Q: The target is the mannitol-specific phosphotransferase enzyme IIA component, with this sequence: MSMLTTDKVIMNATAQDKYEAIRMAGQILKDAGHITADYIDKMMEREEIVSTYVGNGLAIPHGTKESKSAILSTGISVIQFPQGVDFGEEKAYMVIGIAAQGGEHMEILTSIAVICAEEENMEALRQAKTAEEVITILESEMEL

The starting design is a 74-residue minibinder: MLDISEFFFLAIRFVLKIYRRNRRKSRDDVRRLADAIIDAADDGDGSLEYLLDRLKPLLDPSEYEEFKRFLRQF

The predicted pose of the binder on its target:
Amino acid sequence: MSMLTTDKVIMNATAQDKYEAIRMAGQILKDAGHITADYIDKMMEREEIVSTYVGNGLAIPHGTKESKSAILSTGISVIQFPQGVDFGEEKAYMVIGIAAQGGEHMEILTSIAVICAEEENMEALRQAKTAEEVITILESEMEL
Amino acid sequence: MLDISEFFFLAIRFVLKIYRRNRRKSRDDVRRLADAIIDAADDGDGSLEYLLDRLKPLLDPSEYEEFKRFLRQF
């Protein structure tokens, strides 16, 4: 029923670099029982192939295609970085970690990426004050 | 050796960058590209040429050539 719950959202976070941000996103997924620790290493590997920074302040780190055995159940994690995290060309102000089983993978990735195509969505996410606000915005835009 | 999700990230990032540069709204075009990517993934028919053909109408010719040059880095 709920892919995203408040225990999977961190508000007002900081990270020194993108790798710390990715580890934080993966740790949330692991603590929630969605992944094994190996998936976090696969998220790091995936970022080095083609950055998971999508644009307009959003990154959506996820593991390599070879990492599906490390996914125990489908889930996402969300971290708000008001000061931003350098992902290369631009800063990410929202980092959404994704672990998806079966055929859900591309649909979840694309649903979340389309959110950033509306700058108003990204502004609302950056200005959100509670995990509940973040969830409301994301769920209203996702077609899961 | 890009897979379909890697192509998606490069394409979306590029489209968002170009559209912002030209002050052009991107939501509908990004969704169309996303739908094409999902269709290709479902069919197992995610050839680079098919995906490039879906991207090409979103860019003028010089922007499309710019994307193809960018893509060769990967």

Where do they meet?

A: The binder's first helix lies across target I49 to N56, I60 and H62, with binder F9 in a mostly nonpolar patch. Its first two helices also cover the target's M106 to E118 stretch. All structures and binding effects here are computed rather than measured, and may be mistaken.

Q: The first trial changes L to V at position 16, where the binder's leucine touches target V54, G55 and A117. Is binding predicted to be lost?

A: No, it's predicted to be gained, and this becomes the current lead. The valine touches target G55, A113 and A117. The binder shifts, bringing its I12 against target M106, L109 and T110, so the shorter side chain may let the helix settle better.

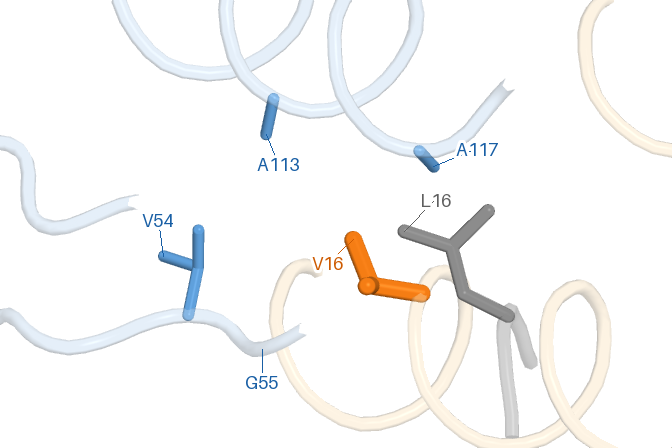
L to V at position 16 near target V54, G55, A113 and A117, with the old binder laid onto the new pose (old side chain gray, new orange, target blue). Each close-up shows one of several predicted models, with close polar atoms joined by dashes; the description keeps to bonds found in a majority of the models.

Q: Binder F9 rests on target T52, V54, I60 and H62, while I37 grazes target M106 and T110. With F to E at position 9 and I to M at 37, should we expect improvement?

A: No, expect a steep decline, with no reliable binding arrangement. Burying a charge in place of the ring is the likely cause, though the changes aren't separated.

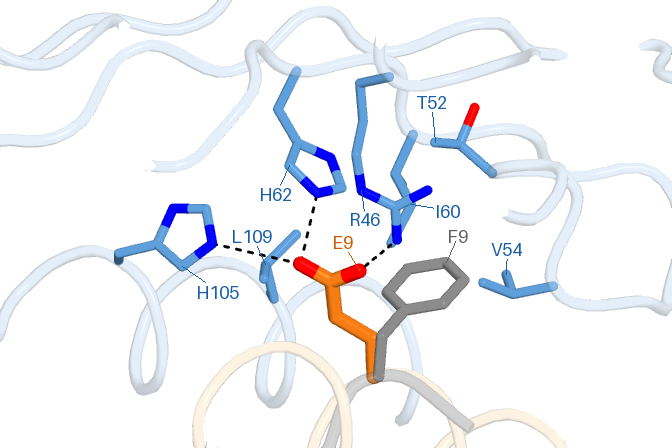
F to E at position 9, with target T52, V54, I60 and H62.

Q: Binder R20 touches target N56, and R27 forms a salt bridge with target E141. Is R to A at both 20 and 27 predicted to strengthen or weaken binding?

A: Predicted to weaken it. Alanine 20 only brushes target A117, and alanine 27 has no lasting contact. Both are probably too short to reach the polar partners.

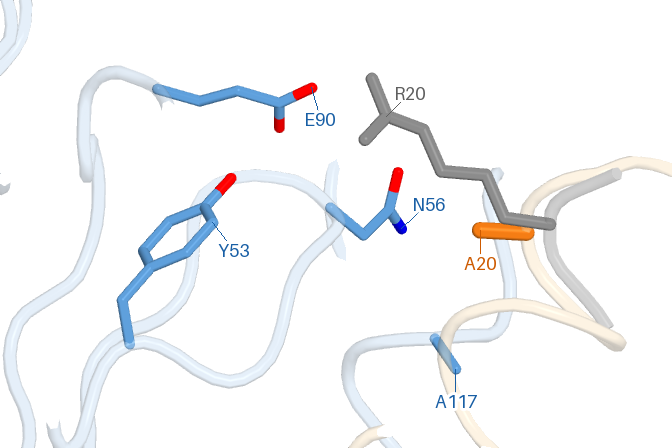
R to A at position 20, with target N56 and A117.

Q: Binder E6 lies against target I49 and V50, and F9 sits in its patch. Is predicted binding lost with E to N at position 6 and F to Y at 9?

A: Yes, it declines sharply, and the model finds no convincing placement. Tyrosine's hydroxyl may fit the patch poorly, but either change could be responsible.

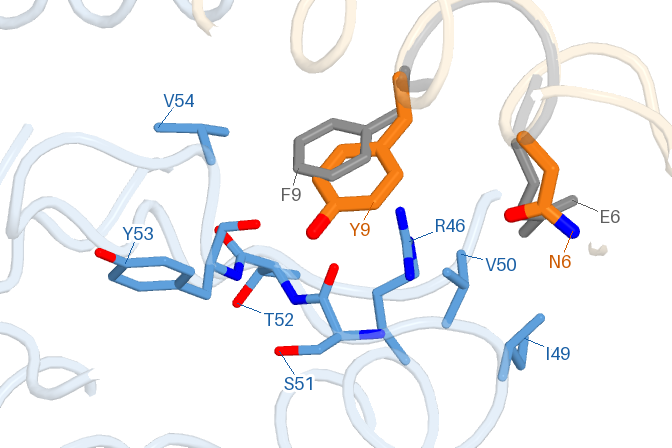
F to Y at position 9 and E to N at 6, laid onto the earlier pose, with target I49, V50, T52 and V54.

Q: Binder Y19 touches target A117 and hydrogen-bonds to E118. If we paired Y to F at position 19 with F to Y at 9, should the binder improve?

A: No, expect a large decline. Tyrosine 9 keeps the old ring's neighbors and adds target L109, while phenylalanine 19 loses the hydrogen bond. Tyrosine 9 is common to this drop and the previous one, which suggests its hydroxyl is costly to bury.

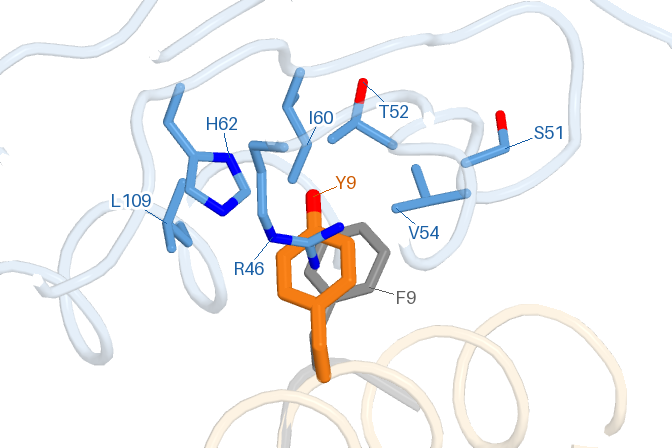
F to Y at position 9, with target T52, V54, I60, H62 and L109.

Q: Binder V30 touches target V114, and I38 touches target E107 and T110. Do V to L at position 30 and I to K at 38 strengthen or weaken predicted binding?

A: They're predicted to strengthen it, and both enter the current lead. The leucine stays on target V114, and the lysine lies along M106 and E107. Leucine's reach and a positive charge near a glutamate could each help.

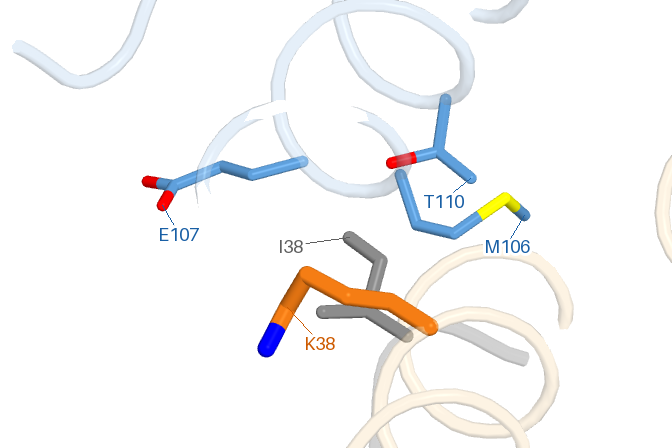
I to K at position 38, with target M106, E107 and T110.

Q: Binder R20 now hydrogen-bonds to target N56 and the A117 backbone, and forms a salt bridge with E119. Is predicted binding lost with R to T at position 20?

A: No, it's preserved, though the current lead stays. Threonine touches target N56 and A117 without those bonds. They may be worth little here, or a new salt bridge from binder R31 to target E141 may compensate.

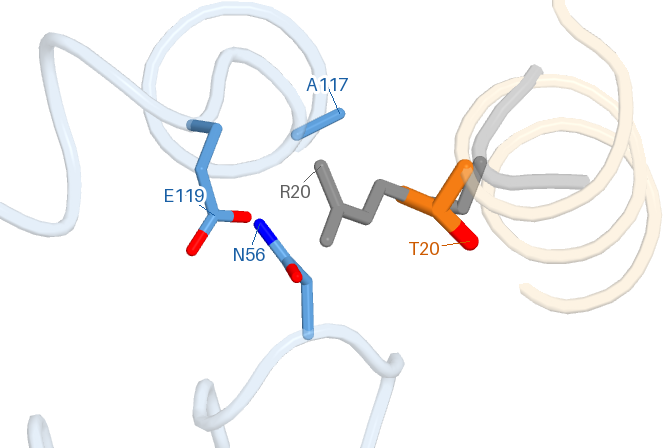
R to T at position 20, with target N56, A117 and E119.

Q: If we introduced K to F at position 38, where the binder's lysine meets target M106 and E107, should we expect improvement?

A: No, expect a large decline. The ring touches the same residues, so contacts alone don't explain it. A bulky, uncharged ring may suit the acidic E107 poorly.

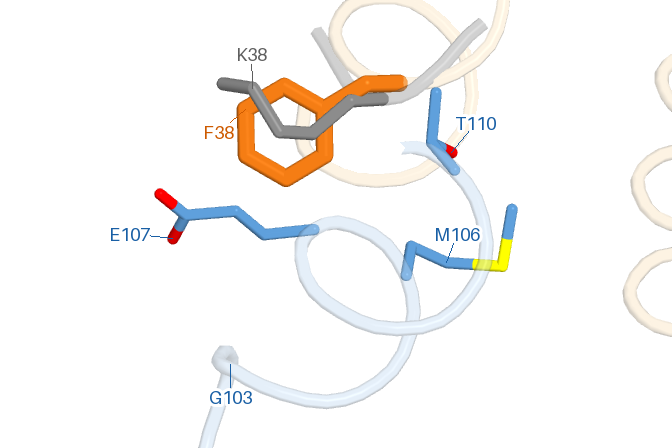
K to F at position 38, with target M106, E107 and T110.

Q: Binder Y19 and R27 both bond to target E118, and R20 to N56, A117 and E119. Are Y to W at position 19, R to K at 20 and R to Y at 27 predicted to strengthen or weaken binding?

A: Neither; predicted binding stays about the same, and none is kept. Tryptophan retains the packing without the hydrogen bond, lysine still bonds to target N56 and E119, and tyrosine hydrogen-bonds to the target V114 backbone. This edge seems adaptable.

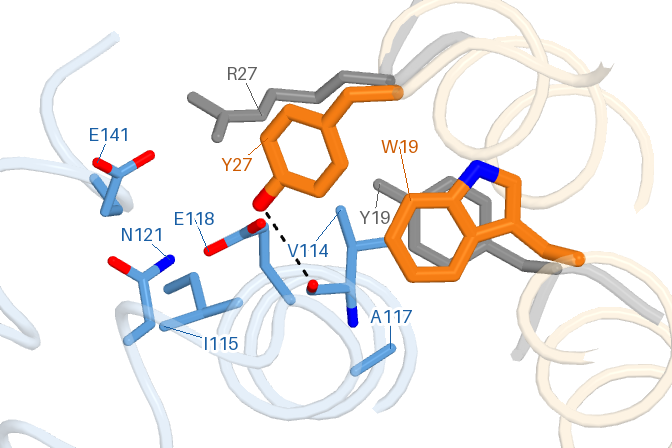
R to Y at position 27 and Y to W at 19, with target V114, A117 and E118.

Q: Binder R27 pairs with target E118, A34 grazes target T110 and V114, and L59 has no stable contact. Is predicted binding lost with R to H at position 27, A to M at 34 and L to M at 59?

A: No, it's gained, and all three join the current lead. Histidine hydrogen-bonds to target E118, methionine 34 covers target T110, A113 and V114, and position 59 stays out of contact. Fuller packing at 34 is a plausible reason, but it isn't isolated.

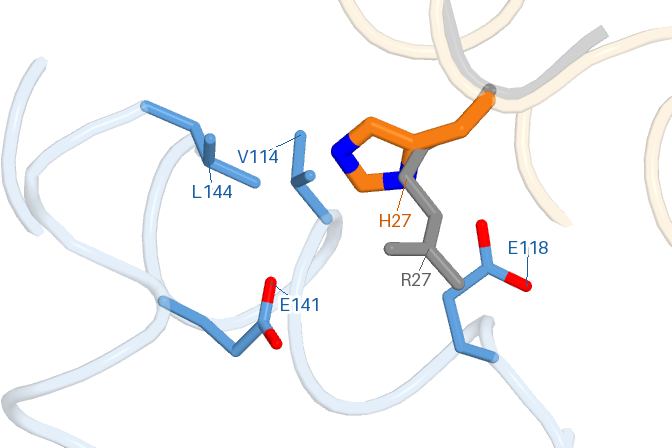
R to H at position 27, with target V114, E118 and E141.

Q: Binder R31 rests on target V114. With R to V at position 31, should we expect improvement?

A: No, expect no meaningful change, so arginine stays. Valine hardly reaches target V114, suggesting this contact matters little.

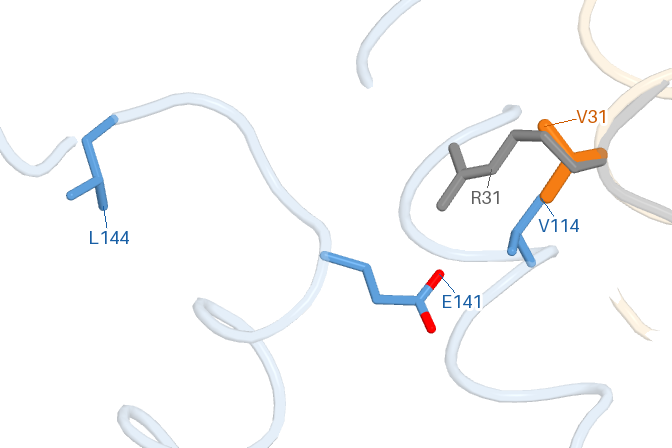
R to V at position 31, with target V114, E141 and L144.

Q: Binder A41 touches target M106. Is A to L at position 41 predicted to strengthen or weaken binding?

A: Predicted to weaken it greatly. Leucine holds no contact, and binder D3 and E6 lose their salt bridges to target K65 and R46. The larger side chain probably doesn't fit and disturbs how the binder sits.

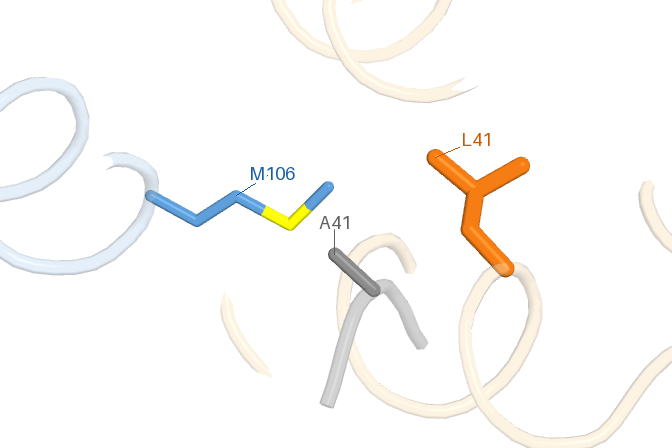
A to L at position 41, with target M106.

Q: Binder S5 has no regular contact, while E6 pairs with target R46 and touches I49 and V50. Is predicted binding lost with S to E at position 5 and E to D at 6?

A: No, it's preserved, and neither is adopted. Glutamate 5 forms a salt bridge with target K68, but binder D3 loses its own to K65. The shorter aspartate keeps target R46 and gives up the packing. Gains and losses may cancel.

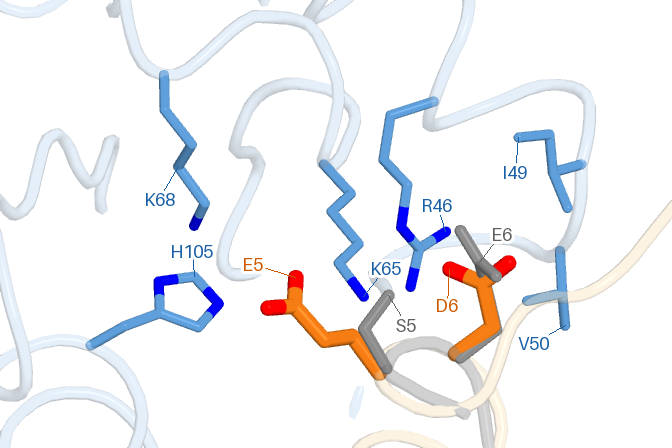
E to D at position 6 and S to E at 5, with target R46, K65 and K68.

Q: Binder F67, in the fourth helix, makes no steady contact with the target. Should F to L at position 67 improve things?

A: No, expect no real change, and the current lead stands. Leucine also stays off the target, which probably explains it.

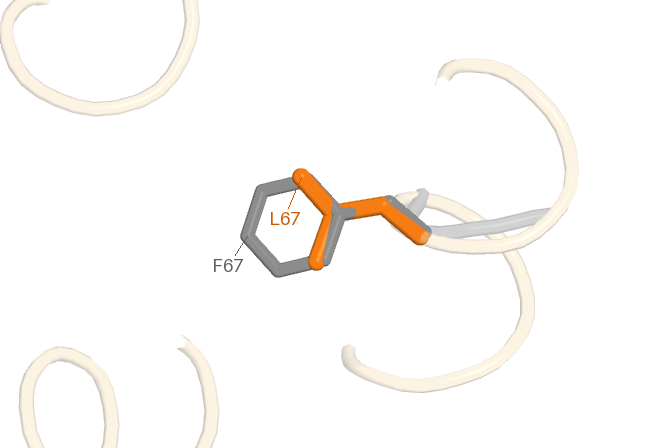
F to L at position 67, with no target residue close enough to draw.

Q: Binder S5, K17 and K25 all lack lasting contacts. Are S to E at position 5, K to N at 17 and K to L at 25 predicted to strengthen or weaken binding?

A: Neither; predicted binding holds level, and none is retained. Glutamate touches target K65, asparagine skims target V54, and leucine makes no contact. These positions seem peripheral.

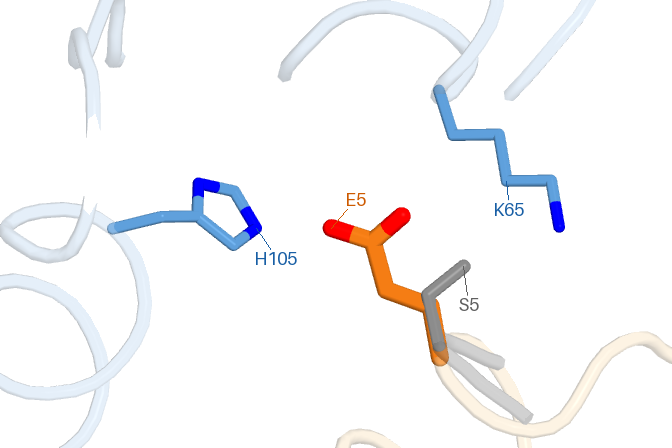
S to E at position 5, with target K65 and H105.

Q: Binder L30 sits on target V114. Is predicted binding lost with L to I at position 30?

A: Yes, it falls steeply. Isoleucine still touches target V114, but binder E6 loses target R46 and V50, and binder I12 loses M106. Branching next to the backbone may alter how the helices sit.

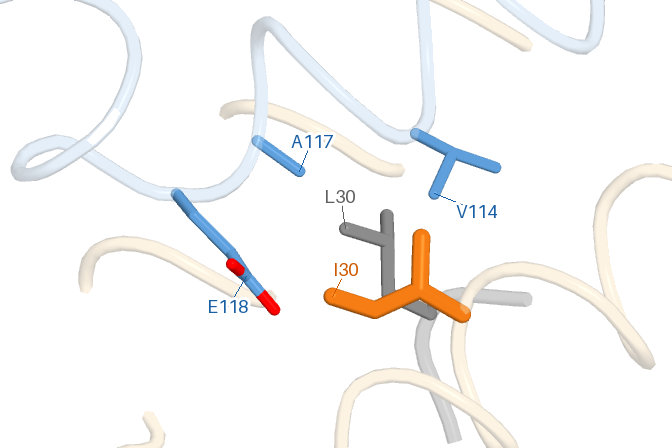
L to I at position 30, with target V114, A117 and E118.

Q: Binder E6 meets target R46, I49 and V50, while S5 and R32 have no steady partner. With S to E at position 5, E to D at 6 and R to A at 32, should we expect improvement?

A: No, expect about the same, so the current lead remains. Aspartate again keeps the salt bridge to target R46, glutamate only grazes the target, and alanine stays clear. Charge may matter more than length at 6.

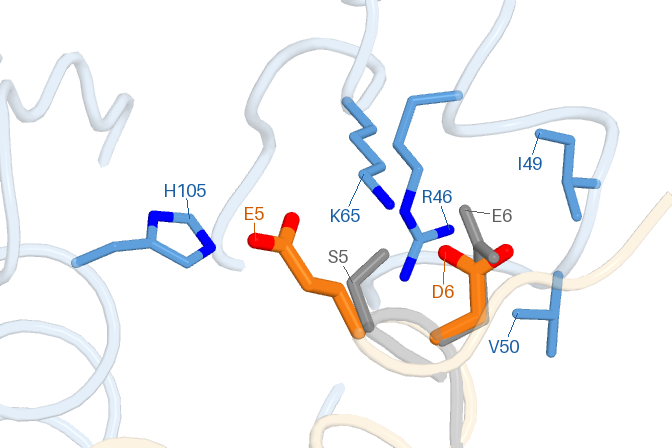
E to D at position 6 and S to E at 5, with target R46, V50 and K65.

Q: Binder R13 touches target Y53 and V54 and hydrogen-bonds to the Y53 backbone. Binder L30 meets target V114, and K38 meets target M106 and E107. Are R to K at position 13, L to T at 30 and K to Q at 38 predicted to strengthen or weaken binding?

A: Predicted to weaken it. Lysine keeps the hydrogen bond and pairs with target E89, but stops packing on Y53. Threonine leaves target V114, and glutamine keeps its neighbors without the charge. Lost packing is a likely cause, though no single change can be blamed.

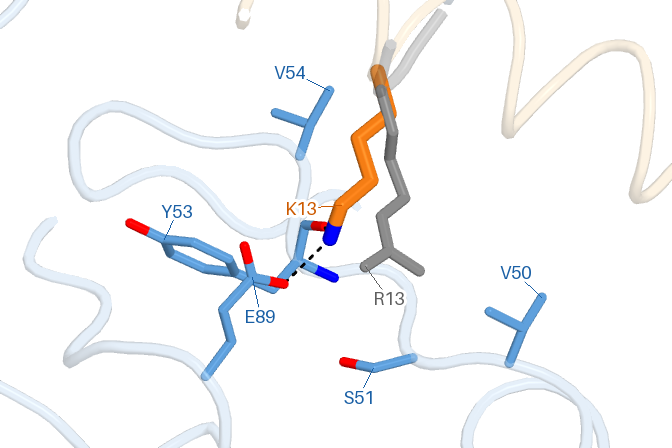
R to K at position 13, with target Y53, V54 and E89.

Q: Which design comes out best?

A: The one with V16, H27, L30, M34, K38 and M59. It is predicted to bind far better than the start, with a confidently modelled interface: MLDISEFFFLAIRFVVKIYRRNRRKSHDDLRRLMDAIKDAADDGDGSLEYLLDRLKPLMDPSEYEEFKRFLRQF

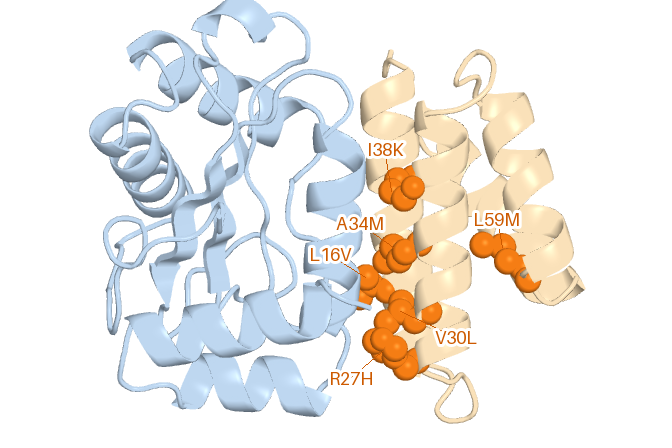
The final complex, with the target pale blue, the binder pale orange and side chains that differ from the start as orange spheres.

Q: What does this target want from a binder?

A: The predictions favor a nonpolar center: binder F9 on target T52, V54, I60 and H62, a compact V16 by target G55 and A117, and I12, L30 and M34 along the target's M106 to V114 helix. Position 41 does best kept small.

Around that, they favor an acid at binder position 6 for target R46, R13 against target Y53, K38 beside target E107, and hydrogen-bonding groups at 19 and 27 near target E118. Binder positions 5, 20, 31 and 67 appear tolerant. They argue against glutamate or tyrosine at 9, isoleucine or possibly threonine at 30, phenylalanine at 38, leucine at 41, and trimming both 20 and 27 to alanine.